The target is 6-carboxy-5,6,7,8-tetrahydropterin synthase from Eubacteriales.

Target sequence: MNDKYRRYNFKFYLNASHAIYLSGKLGQSHPHTWEIALDTIKIGDDFVQFDAIERMIESYLIFFQDKNLNQTSPFDSMNPTLETISSYFKDEIGKLLAEKGWALIRIEVAETPSRSYIIDLSDDYLSNFAPFDTTSRPSSGASERLSDEADRLLDQILD

Starting minibinder: NRRLRLEAAMYAIIVRFLTAQWFAARREAERNGGTPADRRRLRRLRRQIRGALYEYLVPEEALQ

Folding the sequences together gives this model.
Amino acid sequence: MNDKYRRYNFKFYLNASHAIYLSGKLGQSHPHTWEIALDTIKIGDDFVQFDAIERMIESYLIFFQDKNLNQTSPFDSMNPTLETISSYFKDEIGKLLAEKGWALIRIEVAETPSRSYIIDLSDDYLSNFAPFDTTSRPSSGASERLSDEADRLLDQILD
Amino acid sequence: NRRLRLEAAMYAIIVRFLTAQWFAARREAERNGGTPADRRRLRRLRRQIRGALYEYLVPEEALQ
Repeated sequence: MNDKYRRYNFKFYLNASHAIYLSGKLGQSHPHTWEIALDTIKIGDDFVQFDAIERMIESYLIFFQDKNLNQTSPFDSMNPTLETISSYFKDEIGKLLAEKGWALIRIEVAETPSRSYIIDLSDDYLSNFAPFDTTSRPSSGASERLSDEADRLLDQILD
Repeated sequence: NRRLRLEAAMYAIIVRFLTAQWFAARREAERNGGTPADRRRLRRLRRQIRGALYEYLVPEEALQ
């Protein structure tokens, strides 16, 4: 592997209960120990302080610890399903990580050890990036050197 | 191939985030009058972006 990026997984645990609406009716509340697994990349050349990231995310999760999510913002105003909880944590934890120079690339939220929801951001990043100038090259006959192409894309992106 | 697509996605992520950092650093350099430290940071970020673009472009055969 090229040492140009550093990939890490972090896991956190949340004790919280929830009830979901089924056909407009609120179901019975269930407690869970949720596992939140984060697949991340450290961006840039800054040193890594693992404990700072761990404390930041644990501090964020304290707001939800030992709570009934149906009575805890923002889940008091939405159906707190595995999917909606996962999507909310993806957005909020993603923002916290980005502010510290970390990219969230995948989150997996397990309601129980055998049931989880996965949000994988890597395809989204690739789709949003792929339309640069590589589609204008000739077919497989001859191509520019990779170094020359990288310089061209760099100028396109930054200039 | 999911593994090959994942590697390309990693370098696309790296380019995206580093580019945002480069523009933020350029704005800071403009506020500071373009100090030598500002210029060094911008050059370092530019090299990092270029390296990530190169890795993104590596042909599919070379990634197997």

All structures and binding effects here are computed predictions; none was measured in a lab.

Trial 1 makes the binder mutations I13S, F17W, Q48K and Y56L. Ile13 rests on target Ile105 and Tyr125, Phe17 sits among target Ile43, Ala98, Ala103 and Tyr125, and Tyr56 meets target Phe129. The variant ranks far lower than the reference (the best design so far, here the starting one). It has no reliable modelled placement, but a polar serine or an oversized tryptophan could disrupt this hydrophobic patch.

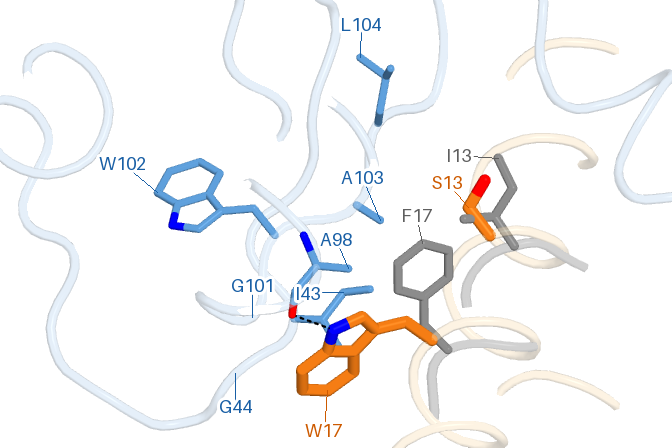
F17W and I13S near target Ile43, Ala98 and Ala103, with old side chains gray, new ones orange and target residues blue. Each close-up shows one of several predicted models, with close polar atoms joined by dashes; some don't hold up in repeat predictions, and the text doesn't count them.

Trial 2 tries Q21K and L57M. Gln21 grazes target Ile43, while Leu57 lies against target Glu149, Ala150 and Leu153. The predicted effect is neutral. Methionine trades target Leu153 for Leu146, apparently an even exchange of nonpolar surface.

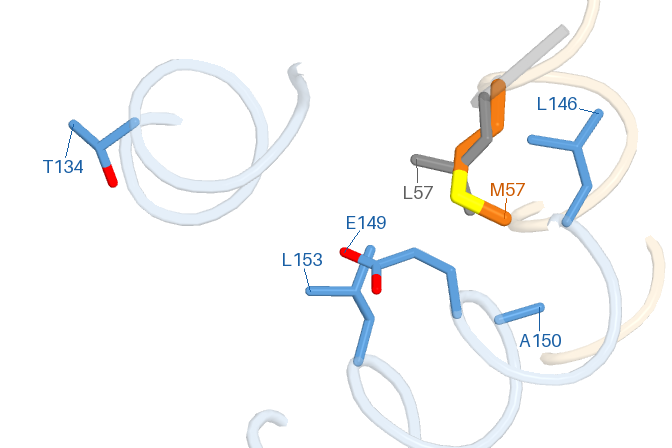
L57M beside target Leu146, Glu149, Ala150 and Leu153.

Trial 3 combines R5E, R16D, F23H and R44E. Arg5 and Arg44 form salt bridges with target Asp123 and Asp45, Arg16 leans on target Tyr125, and Phe23 on target Leu158. The calculation disfavors the set. The binder shifts, both bridges disappear, and His23 makes only glancing contact. Putting acids near target aspartates may contribute.

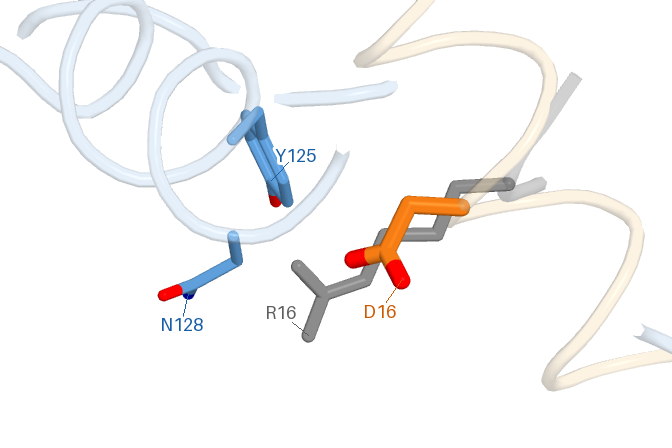
R16D next to target Tyr125 and Asn128.

Trial 4 brings R2L, E7Q, I13M and R50K. Arg2 and Arg50 pair with target Asp120 and Asp151, Glu7 hydrogen-bonds to target Tyr5, and Ile13 contacts target Ile105 and Tyr125. The predicted effect is strongly negative. With no dependable structure the cause is uncertain, though lysine may fail to reproduce arginine's simultaneous hold on target Asp151 and the Ser147 backbone.

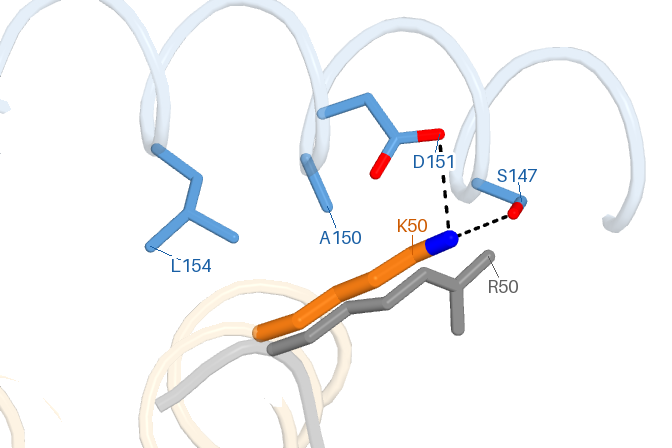
R50K with target Ser147, Asp151 and Leu154.

Trial 5 tests F17V, R44Q, R50S and Y54N. Phe17 fills the patch around target Ala98, the arginines pair with target Asp45 and Asp151, and Tyr54 covers target Leu146 and Ser147. It ranks much lower. Val17 no longer reaches target Tyr125, and Gln44 has no lasting partner. Ser50 and Asn54 make hydrogen bonds, which probably cannot replace the lost packing and charge pairing.

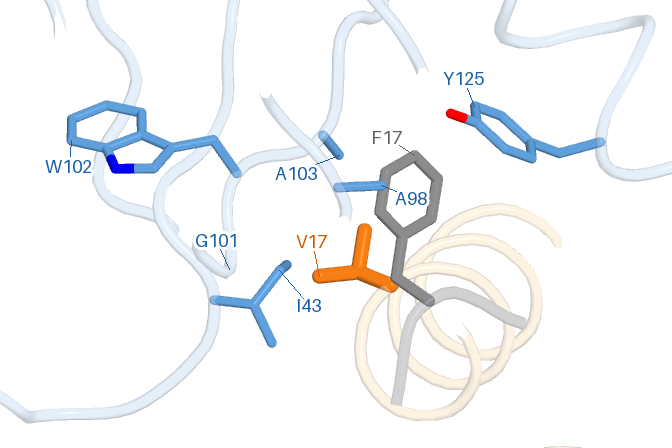
F17V among target Ile43, Ala98, Ala103 and Tyr125.

Trial 6 makes V15A and E28A. Val15 touches target Phe129, and Glu28 has no consistent contact. The ranking is essentially unchanged. Ala15 still reaches the same ring, so valine's extra bulk seems dispensable.

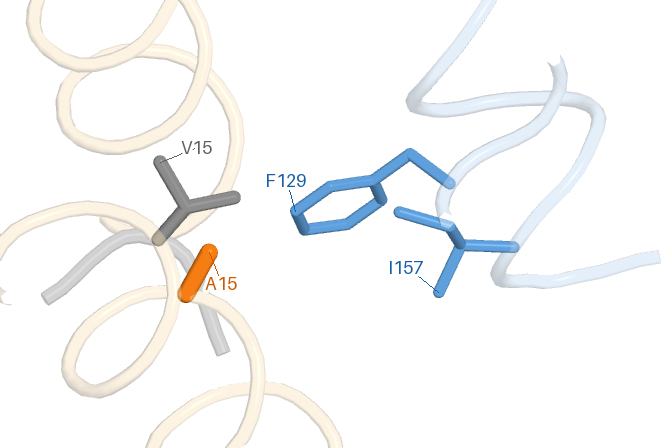
V15A near target Phe129 and Ile157.

Trial 7 introduces Y11N, V15M, L18W and R46L. The first three positions touch target Tyr5, Phe129 and Ile43, respectively, while Arg46 lies across target Leu154 and Leu158 and pairs with target Asp155. This is heavily disfavored, and the binder cannot be placed with confidence. One possible cost is that leucine can mimic arginine's nonpolar stem but not its charged tip.

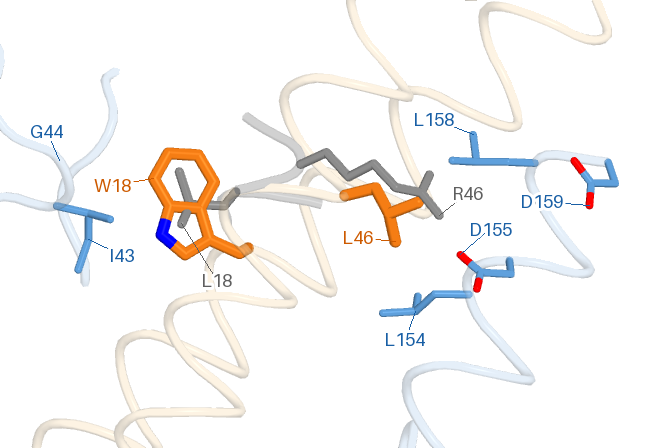
R46L and L18W with target Ile43, Leu154, Asp155 and Leu158.

Trial 8 carries L6F, R44K, R46A and L53Q. Leu6 is peripheral, the arginines bridge to target Asp45 and Asp155, and Leu53 nestles among target Ala150, Leu153, Leu154 and Ile157. The variant falls far below the reference. No trustworthy complex emerges, but burying a polar amide at position 53 and truncating Arg46 are both plausible causes.

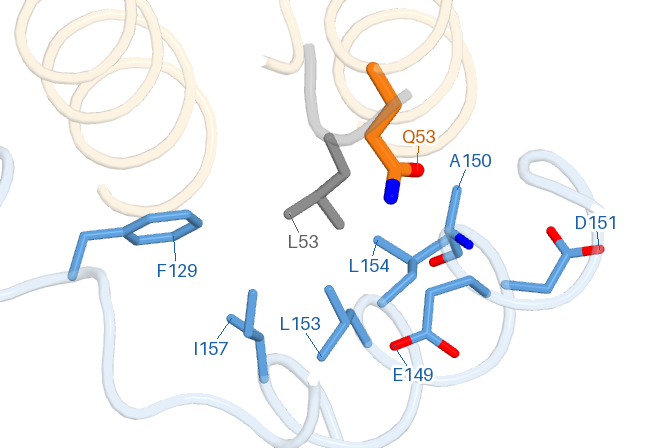
L53Q, overlaid on the earlier design's pose, among target Ala150, Leu153, Leu154 and Ile157.

Trial 9 uses R2K, L6K, Y11Q and L57I. Arg2 pairs with target Asp120, Leu6 brushes target Arg7 and Ser122, Tyr11 meets target Tyr5, and Leu57 reaches target Leu153 and its neighbors. The predicted effect is negative. Gln11 adds a hydrogen bond to target Tyr5, but neither lysine finds a stable partner. Ile57 makes the same trade that methionine made harmlessly, which hints that the cost lies elsewhere.

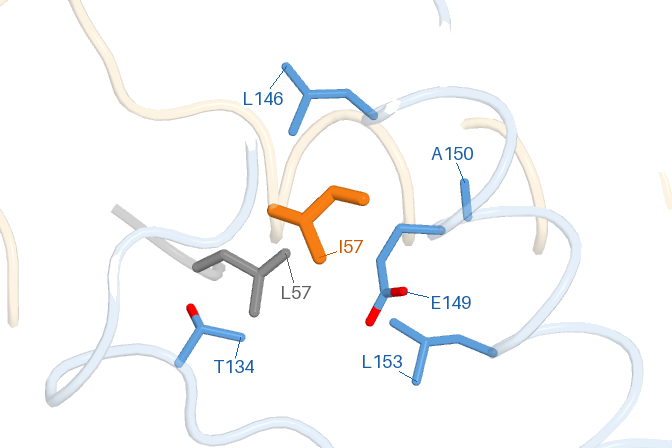
L57I facing target Leu146, Glu149, Ala150 and Leu153.

Trial 10 applies R5N and R50E to arginines that pair with target Asp123 and Asp151. The calculation strongly disfavors it and yields no credible binding mode. The Arg5 bridge also vanishes in the neutral trials, so suspicion falls on Glu50, which would face a like charge.

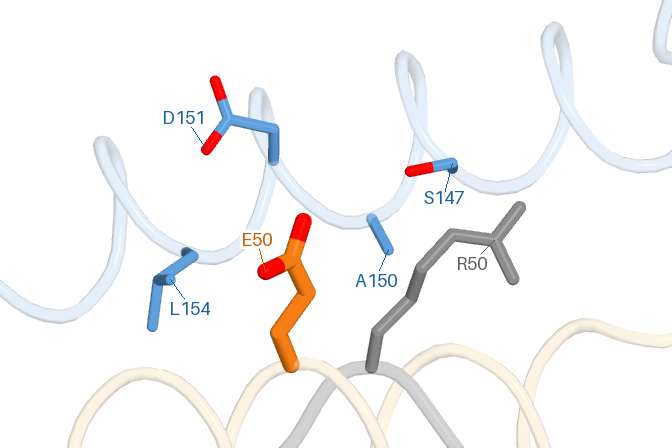
R50E beside target Ser147, Asp151 and Leu154.

Trial 11 pairs M10L with F23R. Met10 spans target Tyr5, Ile41 and Ile105, and Phe23 rests on target Leu158. It ranks lower. Leu10 loses target Ile41, while Arg23 exchanges packing for a hydrogen bond to the backbone of target Ile157. Reduced hydrophobic contact at either site could be responsible.

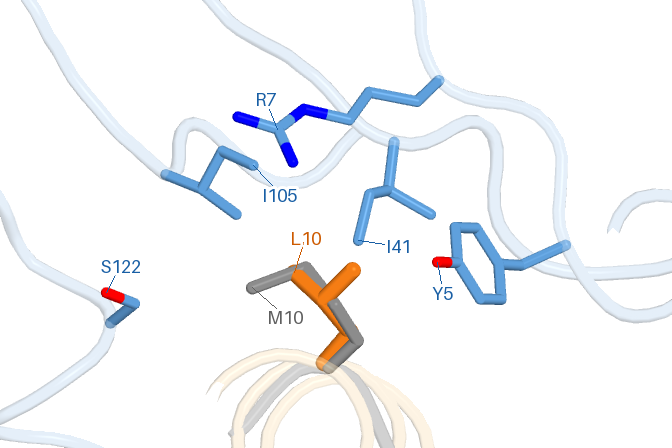
M10L among target Tyr5, Ile41 and Ile105.

Trial 12 consists of E7Y, F23Y, R44L and E55S. Glu7 hydrogen-bonds to target Tyr5, Phe23 touches target Leu158, and Arg44 and Glu55 pair with target Asp45 and Lys4. The predicted effect is sharply negative. The model is too uncertain to show why, although removing several charged partners together may matter.

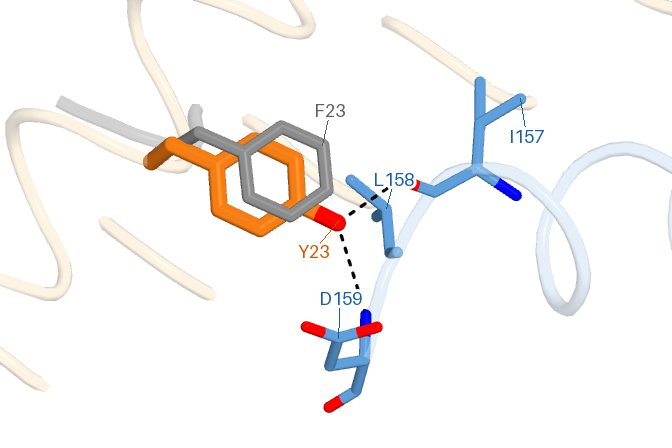
F23Y near target Ile157, Leu158 and Asp159.

Trial 13 makes R16H and E61A. Arg16 leans on target Tyr125, and Glu61 has no persistent contact. This variant ranks higher and becomes the reference, carrying both mutations forward. His16 stays on target Tyr125, and Ala61 skims target Arg137, Ser139 and Leu146. An uncharged residue may suit either site better, but the contacts offer no clear explanation.

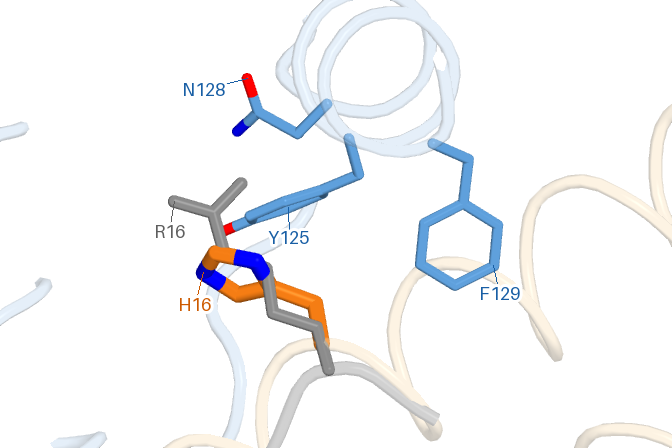
R16H with target Tyr125, Asn128 and Phe129.

Trial 14 tries T19A and A61D. Thr19 sits against target Ile157, while Ala61 only skims the surface. The calculation disfavors the pair. Ala19 hardly reaches the target and Asp61 has no stable contact, so lost packing, the return of an acid at position 61, or both may be to blame.

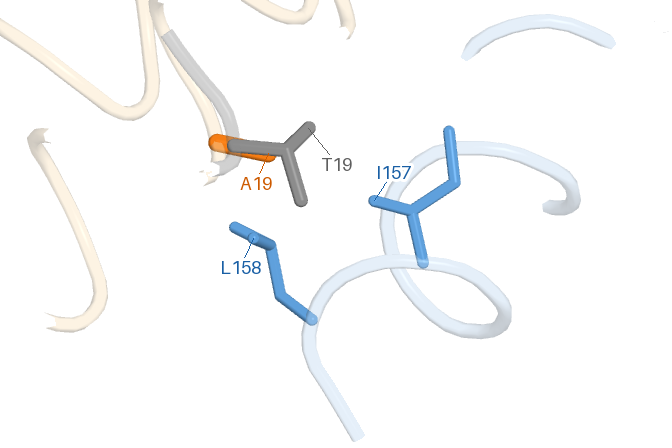
T19A beside target Ile157 and Leu158.

Trial 15 combines F17W, F23W, R46F and V58M. Phe17 occupies the patch around target Ala98, Phe23 and Arg46 share target Leu158, Arg46 also pairs with target Asp155, and Val58 grazes target Leu146. It ranks far lower, without a reliable bound structure. Crowding at position 17 and removal of the Arg46 charge would both fit earlier trials, though neither is isolated.

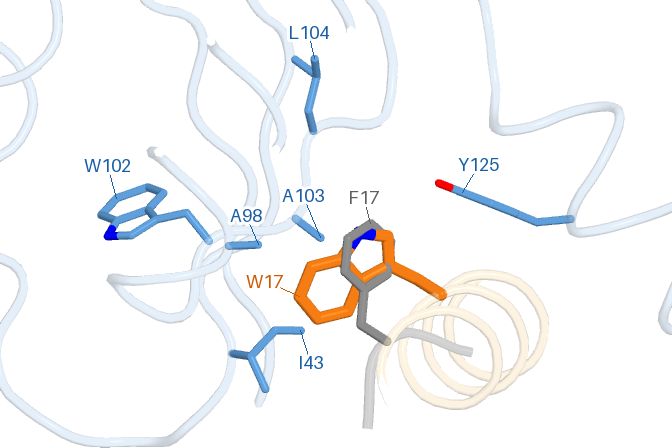
F17W among target Ile43, Ala98, Ala103 and Tyr125.

Trial 16 introduces L6R, A9V, H16M and T19Y. Leu6 brushes target Arg7, and the other three touch target Leu126, Tyr125 and Ile157, respectively. The predicted effect is positive, and all four mutations enter the reference. Arg6 now lies on target Tyr5, and Val9 keeps target Leu126. Met16 extends over target Tyr125, Asn128 and Phe129, while Tyr19 covers target Ile157 and Leu158. Elsewhere, binder Tyr56 gains a hydrogen bond to target Asp133. Broader coverage of these largely nonpolar surfaces probably outweighs losses such as the packing on target Ile105.

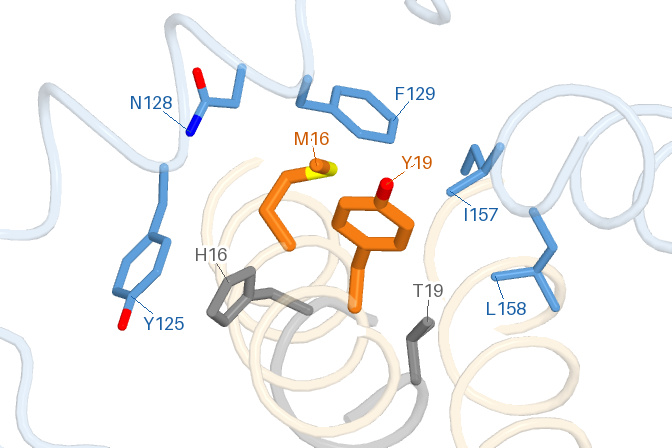
H16M and T19Y with target Tyr125, Asn128, Phe129, Ile157 and Leu158.

Trial 17 tests R6Q, M10L, M16E and F17I. Arg6 and Met10 share target Tyr5, Met10 also reaches target Ile41, Met16 spans target Tyr125 and Phe129, and Phe17 lies between target Ile43 and Tyr125. The set is strongly disfavored. Gln6 disengages, Leu10 again misses target Ile41, and Ile17 loses target Tyr125. Glu16 hydrogen-bonds to target Asn128 but gives up target Phe129. Thinner packing along the binder's first helix is the likely cost.

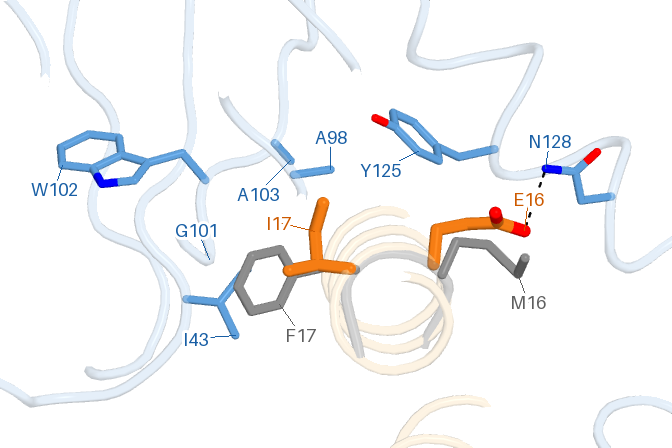
F17I and M16E near target Ile43, Ala98, Tyr125 and Asn128, with the old binder overlaid on the new pose.

Trial 18 brings E7R, M10I, M16H and Y19A. Glu7 now only grazes target Lys4 and Tyr5, Met10 contacts target Tyr5 and Ile41, and Met16 and Tyr19 cover the surfaces around target Phe129 and Ile157. It ranks lower. Arg7 pairs with target Asp3 but approaches the like charge of target Arg137, and Ile10 keeps its partners. His16 retains only target Phe129 and Ala19 scarcely makes contact, which supports, without proving, the value of Met16 and Tyr19.

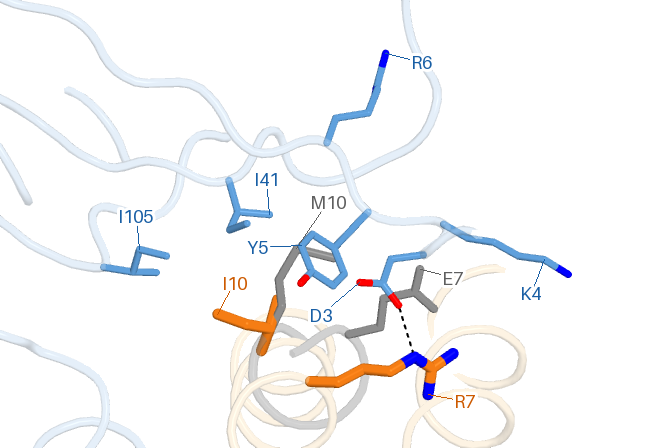
M10I and E7R with target Asp3, Lys4, Tyr5 and Ile41.

Trial 19 makes M10F, W22F, Y56V and L57Y. Met10 touches target Tyr5 and Ile41, Trp22 target Leu158, Tyr56 target Phe129 and Asp133, and Leu57 target Glu149, Ala150 and Leu153. The predicted effect is large and negative. Phe10 keeps its contacts, but the binder shifts, Phe22 disengages, Val56 cannot form the hydrogen bond, and Tyr57 touches only target Leu146. Binder Tyr19 and Arg46 also lose packing, suggesting a looser modelled grip on the target's last helix.

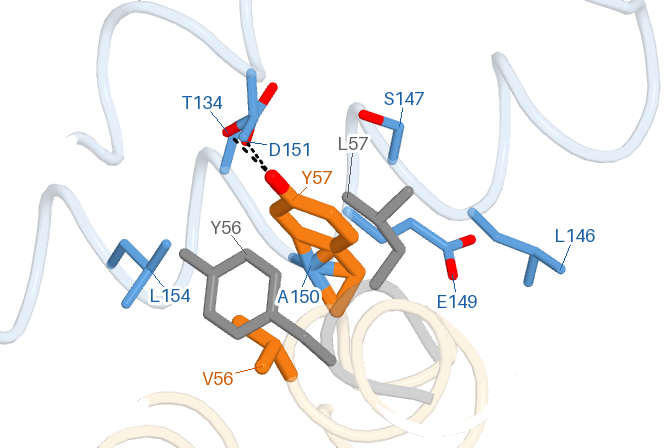
L57Y and Y56V near target Leu146, Glu149 and Ala150.

The best design overall comes from trial 16. It ranks far higher than the starting binder, from which it differs by L6R, A9V, R16M, T19Y and E61A, and its interface is predicted with confidence.

Final sequence: NRRLRREAVMYAIIVMFLYAQWFAARREAERNGGTPADRRRLRRLRRQIRGALYEYLVPEAALQ

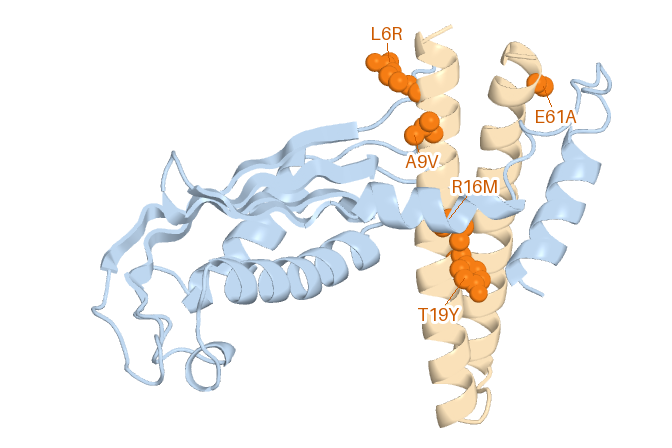
The final complex, with the target pale blue, the binder pale orange and side chains that differ from the start as orange spheres.

For this target, the predictions favor broad hydrophobic contact from both binder helices, edged with matched charges. Since every trial changes several residues, the preferences at single positions are inferences.

On the binder's first helix, they favor Met10, Ile13 and Ile14 around target Ile41, and phenylalanine at 17 between target Ile43, Ala98, Ala103 and Tyr125. Position 16 appears to want a long, uncharged side chain across target Tyr125 and Phe129, and positions 19 and 22 large aromatics by target Ile157 and Leu158. On the second helix, they favor Leu53 and Leu57 against the nonpolar face of the target's last helix, and Tyr56 reaching target Phe129 and Asp133. Arginine suits 46 and 50, where the stems cover target Leu154 and the tips pair with target Asp155 and Asp151.

Binder positions 15, 21 and 28 tolerate some change, 57 accepts methionine, and the starting polar contacts of Arg5 and Glu7 look dispensable. The predictions argue against acids at 16 or 50, polar residues at 13 or 53, removing either arginine at 46 or 50, shrinking 19 or 56, and replacing Phe17 with either tryptophan or a smaller branched side chain.